# Substitutions in an antibody Fv modelled against the antiterminator Rof

The target is Rof, a transcriptional antiterminator from Gammaproteobacteria. The site lies along a helix with both polar and hydrophobic side chains, bordered by loops and acidic strands.

Target sequence: MTDYRPISCALYSRYEVAILHRTPLRVRWRAADGVTHVETLTPEDLVTRDGEEFLVGHNGAGESRCLRLDRVATVPADAQASPA

Starting Fv: VH: DVQLQESGPSLVKPSQTLSLTCSVTGDSLSFRAWSWIRKFPGNRLEYMGYVLYDGETYYNPSLKSRISITRDTSKNQYYLDLNSVTTEDTATYYCANILLKYWGQGTLVTVSA VL: DIVLTQSPATLSVTPGNSVSLSCRASQSVRNNLHWYQQKSHESPRLLIKAASQLVSGIPSRFSGSGSGTDFTLSINSVETEDFGMYFCQQWSGYPGTFGGGTKLEIK

The two are predicted to dock like this:
Amino acid sequence: MTDYRPISCALYSRYEVAILHRTPLRVRWRAADGVTHVETLTPEDLVTRDGEEFLVGHNGAGESRCLRLDRVATVPADAQASPA
Amino acid sequence: DVQLQESGPSLVKPSQTLSLTCSVTGDSLSFRAWSWIRKFPGNRLEYMGYVLYDGETYYNPSLKSRISITRDTSKNQYYLDLNSVTTEDTATYYCANILLKYWGQGTLVTVSA
Amino acid sequence: DIVLTQSPATLSVTPGNSVSLSCRASQSVRNNLHWYQQKSHESPRLLIKAASQLVSGIPSRFSGSGSGTDFTLSINSVETEDFGMYFCQQWSGYPGTFGGGTKLEIK
């Protein structure tokens, strides 16, 4: 069984609005190698896969992202990556 | 599967309020943000507005203060109220999720004296 | 309001032939342009999102291209179930708007 914990419906709705308008989101997330990323993501979709929900998009460098919703945080536009 | 179904009167008199209900069943993802769209005679589509799960709304400026979209999450329903209708409000009304992927069947509302 | 102009208004085609439908925006919508199909007595169905992304479950004969102001929906080898109305839609501006539609009909 997955350890995925669904985010609030209110937060999910905010992701939907951002996808609708293609509004850039400043996000913090941690990669499998333990490195924390803080970057701007252009959101493209929300997908469900094997009982887990993901935010799909691209960053400013054109790199694809598929981020599990319970492991991503939106942060203020001026946020910088912090050492973990 | 997600299903949306519009209900309400098919005939409304000018100057009255058009009130419609959208009932949502199936996958709960559709309960997170909801919208209304209408299609006029002649195939012109108009996006009317949306309501988010937390009650925040967006309304098309063309509808000004005539429109209200509300929800009742305990019933899995959301509602359209359009005040002061004229014959120009005759259209097929659709409910849909905010990303316009899941649509209701549509209901024709005629505004006529 | 961003005006989406679709052309042609009606397109007659014999099944098996390929067609292209045009949508032009009055100002840039970047890639925030989507394509819908609506058959008689049915609700709109999303085909292409973000100008070129094929929606899961939509046949691969459908494709989309363009960015900015000029967009194209292409149908390779039209099948009889493809006849109906096609609409483009944008949410780059407020309000979101739809094009006037192209009717795809059998020749």

All structures and binding effects described here come from computation, and none is measured. Residues are numbered sequentially along each chain, without an antibody numbering scheme.

In the starting model, heavy-chain Ile98 and Leu99 and light-chain Trp91 gather around target Leu20. Heavy-chain CDR-H2 lies along the helix, and heavy-chain Arg32 forms a salt bridge with target Glu53. Each mutant is built on and compared with the current lead, initially this Fv.

## Heavy-chain Tyr58→Asn

For binding to the target, Tyr58→Asn is predicted to be beneficial. Neither residue at this CDR-H2 position holds a steady target contact, so the effect is probably indirect. Elsewhere, the heavy-chain Ala33 backbone gains a hydrogen bond to target Glu16. Target Arg14 pairs with heavy-chain Glu56 and replaces target Ser13 as a packing partner of heavy-chain Leu52. This mutant becomes the current lead.

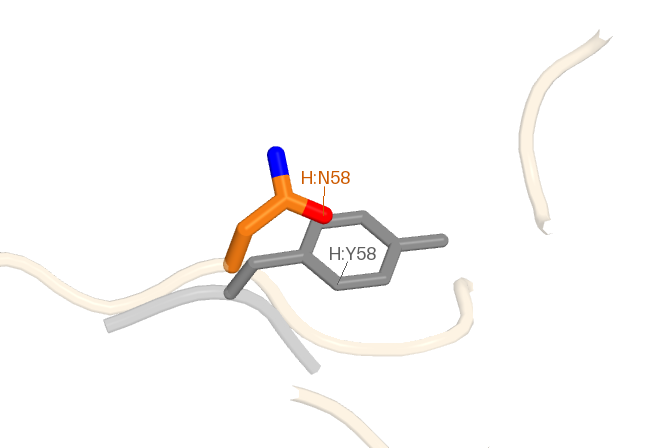
Heavy-chain Tyr58→Asn, with the old side chain gray and the new one orange; target residues, blue in close-ups, are too distant to appear here. In every panel, a dashed line is a polar contact in that particular model; only those that persist from model to model count as bonds in the text.

## Heavy-chain Lys101→Tyr

The predicted affinity of Lys101→Tyr shows no real departure from the current lead, which is retained. This CDR-H3 position exchanges a salt bridge with target Asp45 for a hydrogen bond, while heavy-chain Arg32 gains a hydrogen bond to target Tyr12. The new bonds may offset the lost charge pair.

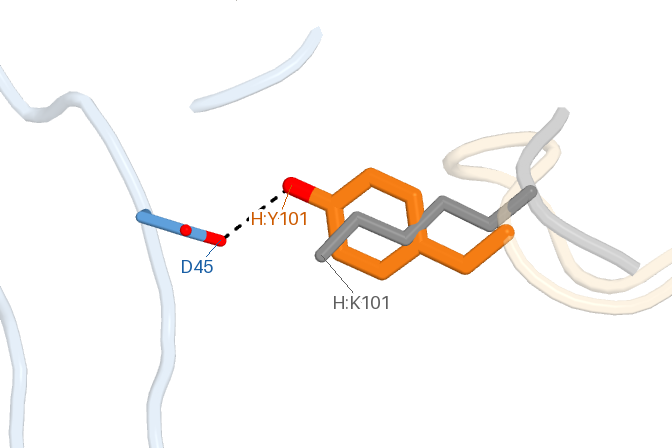
Heavy-chain Lys101→Tyr beside target Asp45.

## Heavy-chain Tyr53→Phe + Ile98→Arg

The net prediction for Tyr53→Phe + Ile98→Arg is poorer binding. In CDR-H2, Phe53 still rests on target Cys9 and Ala10, but the backbone hydrogen bond to target Ser13 gives way to packing. In CDR-H3, Arg98 loses the isoleucine's contact with target Val17 while hydrogen-bonding to Ser13 and forming a salt bridge with Glu16.

The pose shifts, separating heavy-chain Tyr50 from target Leu20 and breaking the bond from heavy-chain Ala33 to target Glu16. A bulky charge beside the hydrophobic patch may cost more than it returns, although neither substitution is tested alone. Both are discarded.

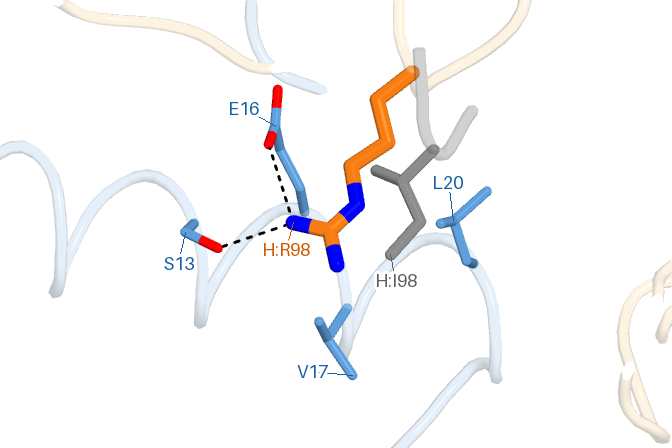
Heavy-chain Ile98→Arg with target Ser13, Glu16, Val17 and Leu20.

## Heavy-chain Phe31→Pro + Tyr53→Arg

Phe31→Pro + Tyr53→Arg is predicted to be a large improvement. In CDR-H1, Phe31 only grazes target Tyr12 and Glu16, and proline has no steady contact. Arg53 packs against target Cys9 and Tyr12, where tyrosine meets Cys9 and Ala10. Its backbone bonds to target Glu16 as well as Ser13, and its side chain forms a salt bridge with target Glu53.

The Fv moves, bringing heavy-chain Leu52 onto target Ser13 and Glu16 and breaking the salt bridges from heavy-chain Asp54 and Glu56 to target Arg14. Arginine plausibly suits this spot because it can lie along the helix and still reach an acidic strand, but proline may also help by stiffening its loop. Both are carried forward.

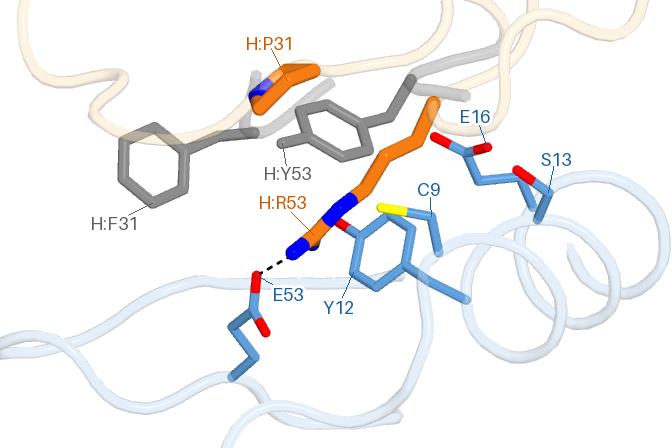
Heavy-chain Phe31→Pro + Tyr53→Arg, with the old binder laid onto the new pose, near target Cys9, Tyr12, Ser13, Glu16 and Glu53.

## Heavy-chain Lys101→Tyr, repeated

On this background, Lys101→Tyr is computed to be neutral for binding. The salt bridge to target Asp45 disappears, and tyrosine only brushes target Glu44 and Asp45, suggesting that the charge pair contributes little. The current lead keeps lysine.

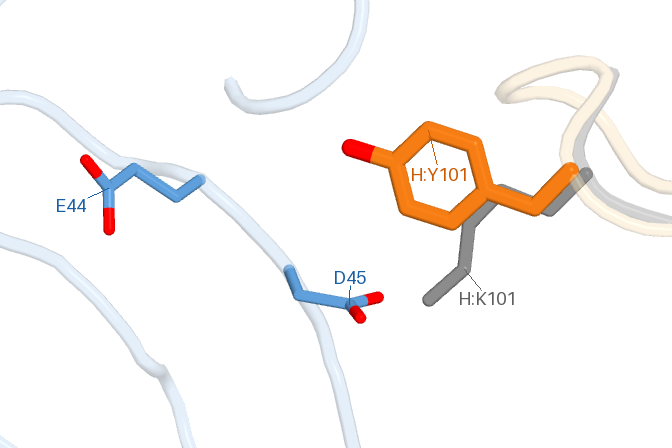
Heavy-chain Lys101→Tyr with target Glu44 and Asp45.

## Heavy-chain Asp54→Asn

Modelled affinity with Asp54→Asn stays level with the current lead. Asparagine in this CDR-H2 position loses contact with target Ala10 but preserves packing against Cys9 and Ser13, along with backbone and side-chain hydrogen bonds to Ser13. The negative charge therefore seems dispensable. The substitution is not adopted.

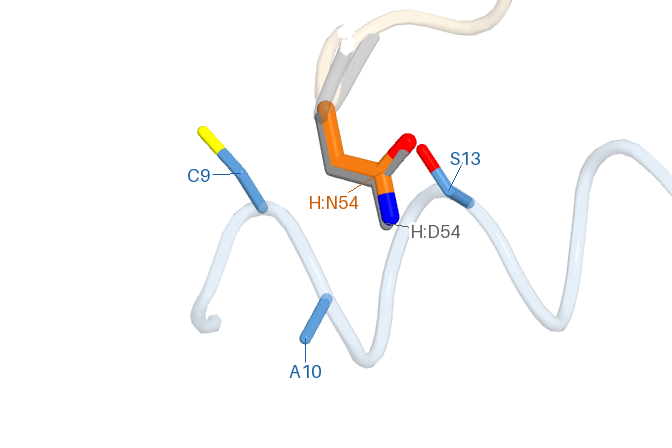
Heavy-chain Asp54→Asn with target Cys9, Ala10 and Ser13.

## Heavy-chain Tyr50→Trp + Leu52→Met

Overall, Tyr50→Trp + Leu52→Met gives far poorer predicted binding. In CDR-H2, position 50 moves from target Leu20 to Val17, and Met52 keeps target Ser13 and Val17 but loses Glu16. Heavy-chain Arg53 also loses its packing against target Tyr12 and its backbone bond to Ser13.

Gains elsewhere, including a salt bridge from light-chain Lys49 to target Asp45, do not compensate. The larger ring, the more flexible methionine or both may unseat the loop from the helix. The pair is discarded.

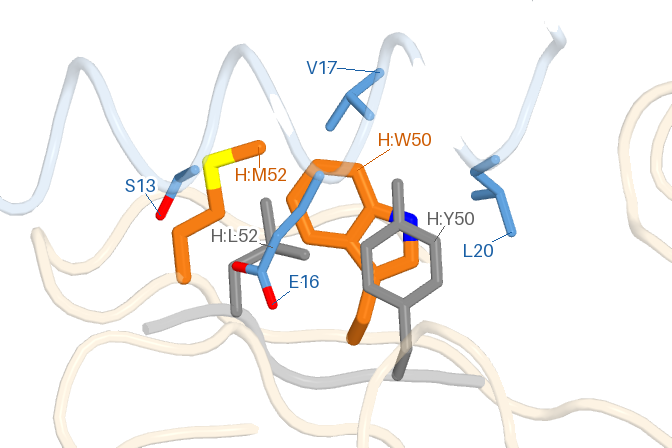
Heavy-chain Tyr50→Trp + Leu52→Met with target Ser13, Glu16, Val17 and Leu20.

## Heavy-chain Ser30→Gly + Trp34→Leu

Ser30→Gly + Trp34→Leu is expected to be an improvement. Ser30 makes only glancing contact with target Glu53, and Gly30, Trp34 and Leu34 have no steady target partner. Their CDR-H1 neighbour Leu29, however, now settles against target Tyr4, Gly51 and Glu52. Heavy-chain Ala33 loses its bond and packing with target Glu16, and heavy-chain Leu52 leaves target Val17.

Glycine's backbone freedom or the smaller residue at position 34 may let the loop reposition Leu29. Both substitutions enter the current lead.

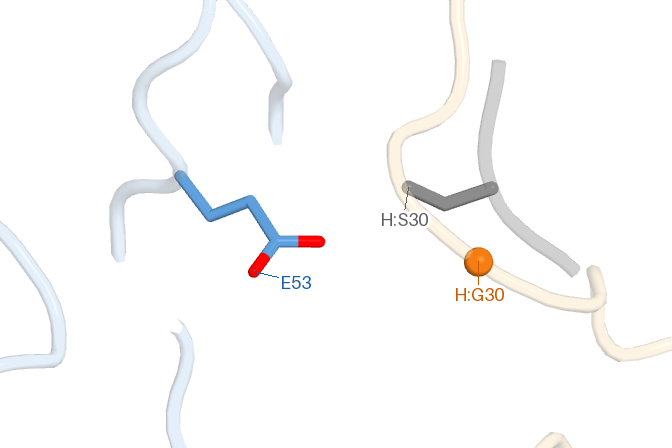
Heavy-chain Ser30→Gly near target Glu53.

## Heavy-chain Leu29→Glu

For binding to the target, Leu29→Glu is predicted to be detrimental. Leucine lies against target Tyr4, Gly51, Glu52 and Glu53, whereas glutamate packs only against target Thr48. Lost nonpolar packing and repulsion from the target's glutamates are likely causes. A salt bridge regained between heavy-chain Lys101 and target Asp45 does not rescue the mutant, and leucine stays.

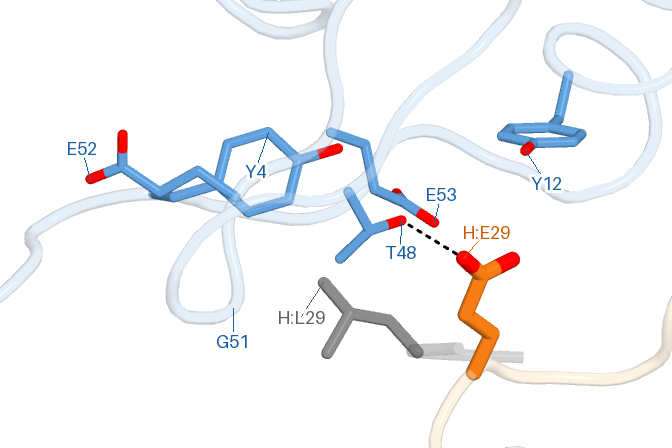
Heavy-chain Leu29→Glu with target Tyr4, Tyr12, Thr48, Gly51, Glu52 and Glu53.

## Light-chain Asn32→Thr + Gln53→Ser

Computed affinity for Asn32→Thr + Gln53→Ser is about that of the current lead, which stands. In CDR-L1, threonine retains packing against target Arg22 but lacks asparagine's hydrogen bonds to the backbone of target Leu20 and His21. In CDR-L2, serine gives up marginal contact with target Arg22 and Glu44. The lost interactions appear not to be essential.

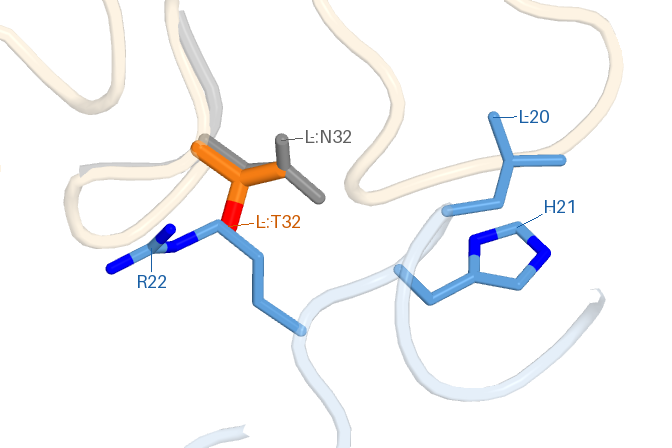
Light-chain Asn32→Thr with target Leu20, His21 and Arg22.

## Heavy-chain Leu29→Ile + Ile98→Leu

On balance, Leu29→Ile + Ile98→Leu leaves predicted binding essentially unaffected. Ile29 keeps the leucine's partners and adds target Pro6 and Thr48, while Leu98 keeps target Leu20 and adds Glu16. Both positions seem to tolerate a similar aliphatic side chain, and the extra contacts bring no evident benefit. Neither substitution is kept.

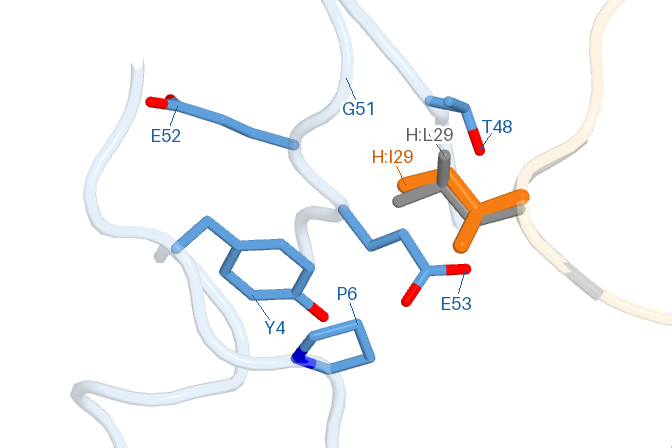
Heavy-chain Leu29→Ile with target Tyr4, Pro6, Thr48, Gly51, Glu52 and Glu53.

## Heavy-chain Asp54→Ser + light-chain Ser92→Arg

Asp54→Ser + Ser92→Arg is predicted to make little difference. Heavy-chain Ser54 loses packing against target Cys9, Ala10 and Ser13 but retains the hydrogen bonds to Ser13, as asparagine does, so these may be what matters here. In CDR-L3, position 92 only skims target His21 with either side chain. The current lead is unchanged.

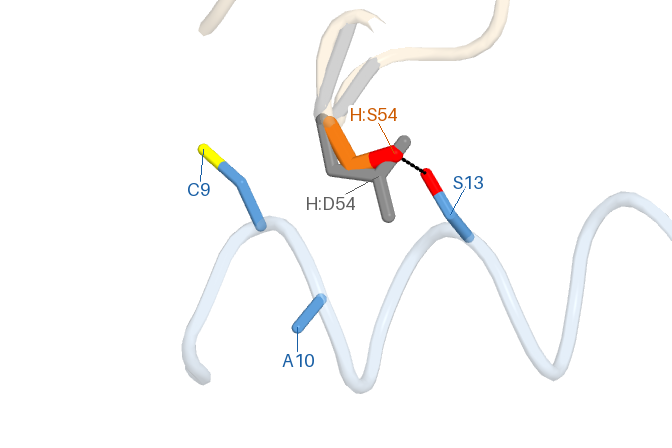
Heavy-chain Asp54→Ser with target Cys9, Ala10 and Ser13.

## Heavy-chain Arg53→Tyr + light-chain Trp91→Phe

Arg53→Tyr + Trp91→Phe is modelled as strongly detrimental to binding. Restoring heavy-chain Tyr53 removes that position's salt bridge to target Glu53, its packing against Tyr12 and its backbone bond to Glu16. In CDR-L3, Phe91 still meets target Leu20 and His21 but loses the backbone hydrogen bond to His21.

The pose changes, and although heavy-chain Arg32 takes over target Tyr12 and Glu53, heavy-chain Leu29 leaves target Tyr4, Gly51 and Glu52. This fits an important role for Arg53, but the smaller light-chain ring may share responsibility. Both substitutions are discarded.

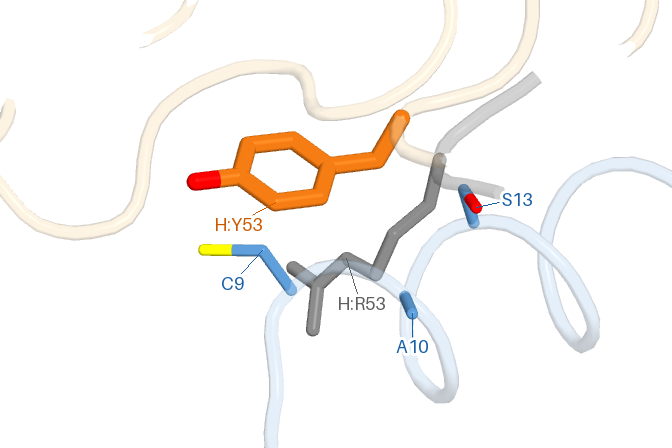
Heavy-chain Arg53→Tyr, with the old binder laid onto the new pose, near target Cys9, Ala10 and Ser13.

## Heavy-chain Tyr50→Arg + light-chain Ser92→Phe

With Tyr50→Arg + Ser92→Phe, predicted affinity declines sharply from the current lead. Heavy-chain Tyr50 rests against target Leu20, whereas arginine scarcely reaches Val17 or Leu20. Light-chain position 92 remains at the fringe of target His21. Replacing an aromatic ring with a charge beside hydrophobic residues is the likelier cause, though it is not isolated. Neither substitution is kept.

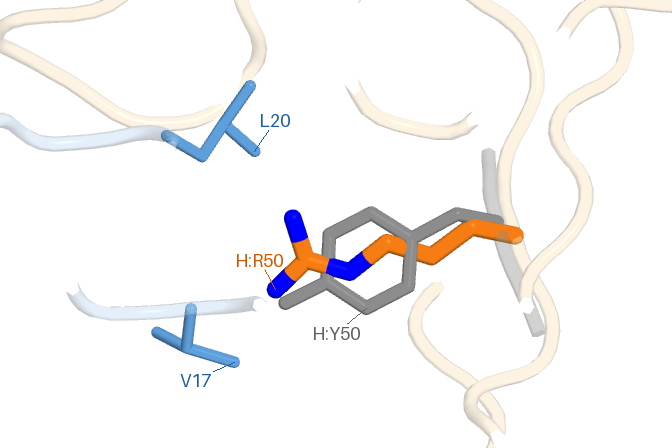
Heavy-chain Tyr50→Arg with target Val17 and Leu20.

## Heavy-chain Ala33→Arg + light-chain Asn32→Lys

The prediction for Ala33→Arg + Asn32→Lys is far poorer binding. In the current lead, heavy-chain Ala33 in CDR-H1 lightly touches target Glu16, while light-chain Asn32 bonds to the backbone of target Leu20 and His21 and lies against Arg22. The mutant cannot be placed reliably on the target, so no new contacts explain the result. Crowding by arginine, or repulsion between lysine and target Arg22, is possible. The pair is discarded.

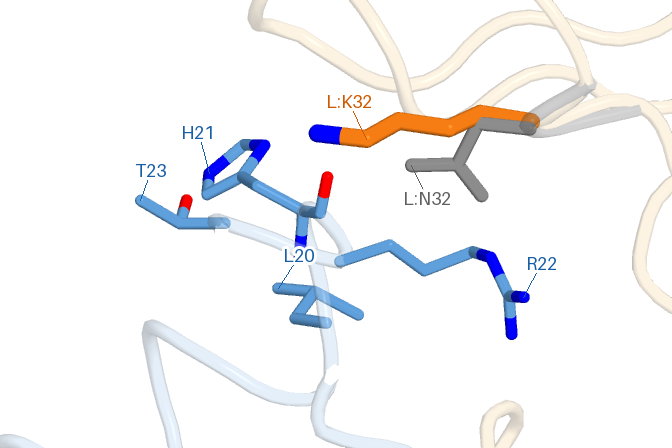
Light-chain Asn32→Lys, with the mutant laid onto the earlier design's pose, near target Leu20, His21, Arg22 and Thr23.

## The final design and what the predictions favor

The best design carries heavy-chain Ser30→Gly + Phe31→Pro + Trp34→Leu + Tyr53→Arg + Tyr58→Asn and the original light chain. Its interface is confidently modelled, and its predicted binding is far better than that of the starting Fv.

Final Fv: VH: DVQLQESGPSLVKPSQTLSLTCSVTGDSLGPRALSWIRKFPGNRLEYMGYVLRDGETNYNPSLKSRISITRDTSKNQYYLDLNSVTTEDTATYYCANILLKYWGQGTLVTVSA VL: DIVLTQSPATLSVTPGNSVSLSCRASQSVRNNLHWYQQKSHESPRLLIKAASQLVSGIPSRFSGSGSGTDFTLSINSVETEDFGMYFCQQWSGYPGTFGGGTKLEIK

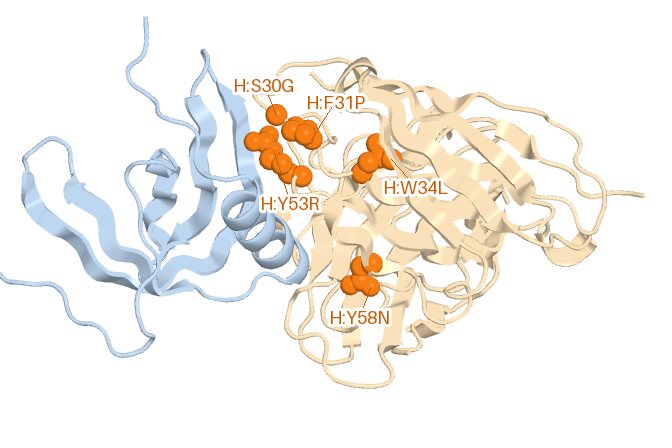
The final complex, with the target pale blue, the binder pale orange and side chains that differ from the start as orange spheres.

The predictions favor a CDR-H2 fitted closely to the target helix. Heavy-chain Arg53 reaches target Glu53, heavy-chain Leu52 covers target Ser13 and Glu16, and a small polar residue at heavy-chain 54 (Asp, Asn or Ser) hydrogen-bonds to target Ser13. They also favor nonpolar cover for target Leu20, supplied by heavy-chain Tyr50, aliphatic residues at heavy-chain 98 and 99, and light-chain Trp91. Leucine or isoleucine at heavy-chain 29 suits the patch around target Tyr4 and Gly51, and nearby residues without target contacts may help to place it.

The predictions disfavor an acid at heavy-chain 29. From paired substitutions only, they also argue against tryptophan or arginine at heavy-chain 50, and against long basic side chains at heavy-chain 33 and 98 or light-chain 32. Despite the site's acidic residues, added positive charge appears useful only where it preserves packing along the helix.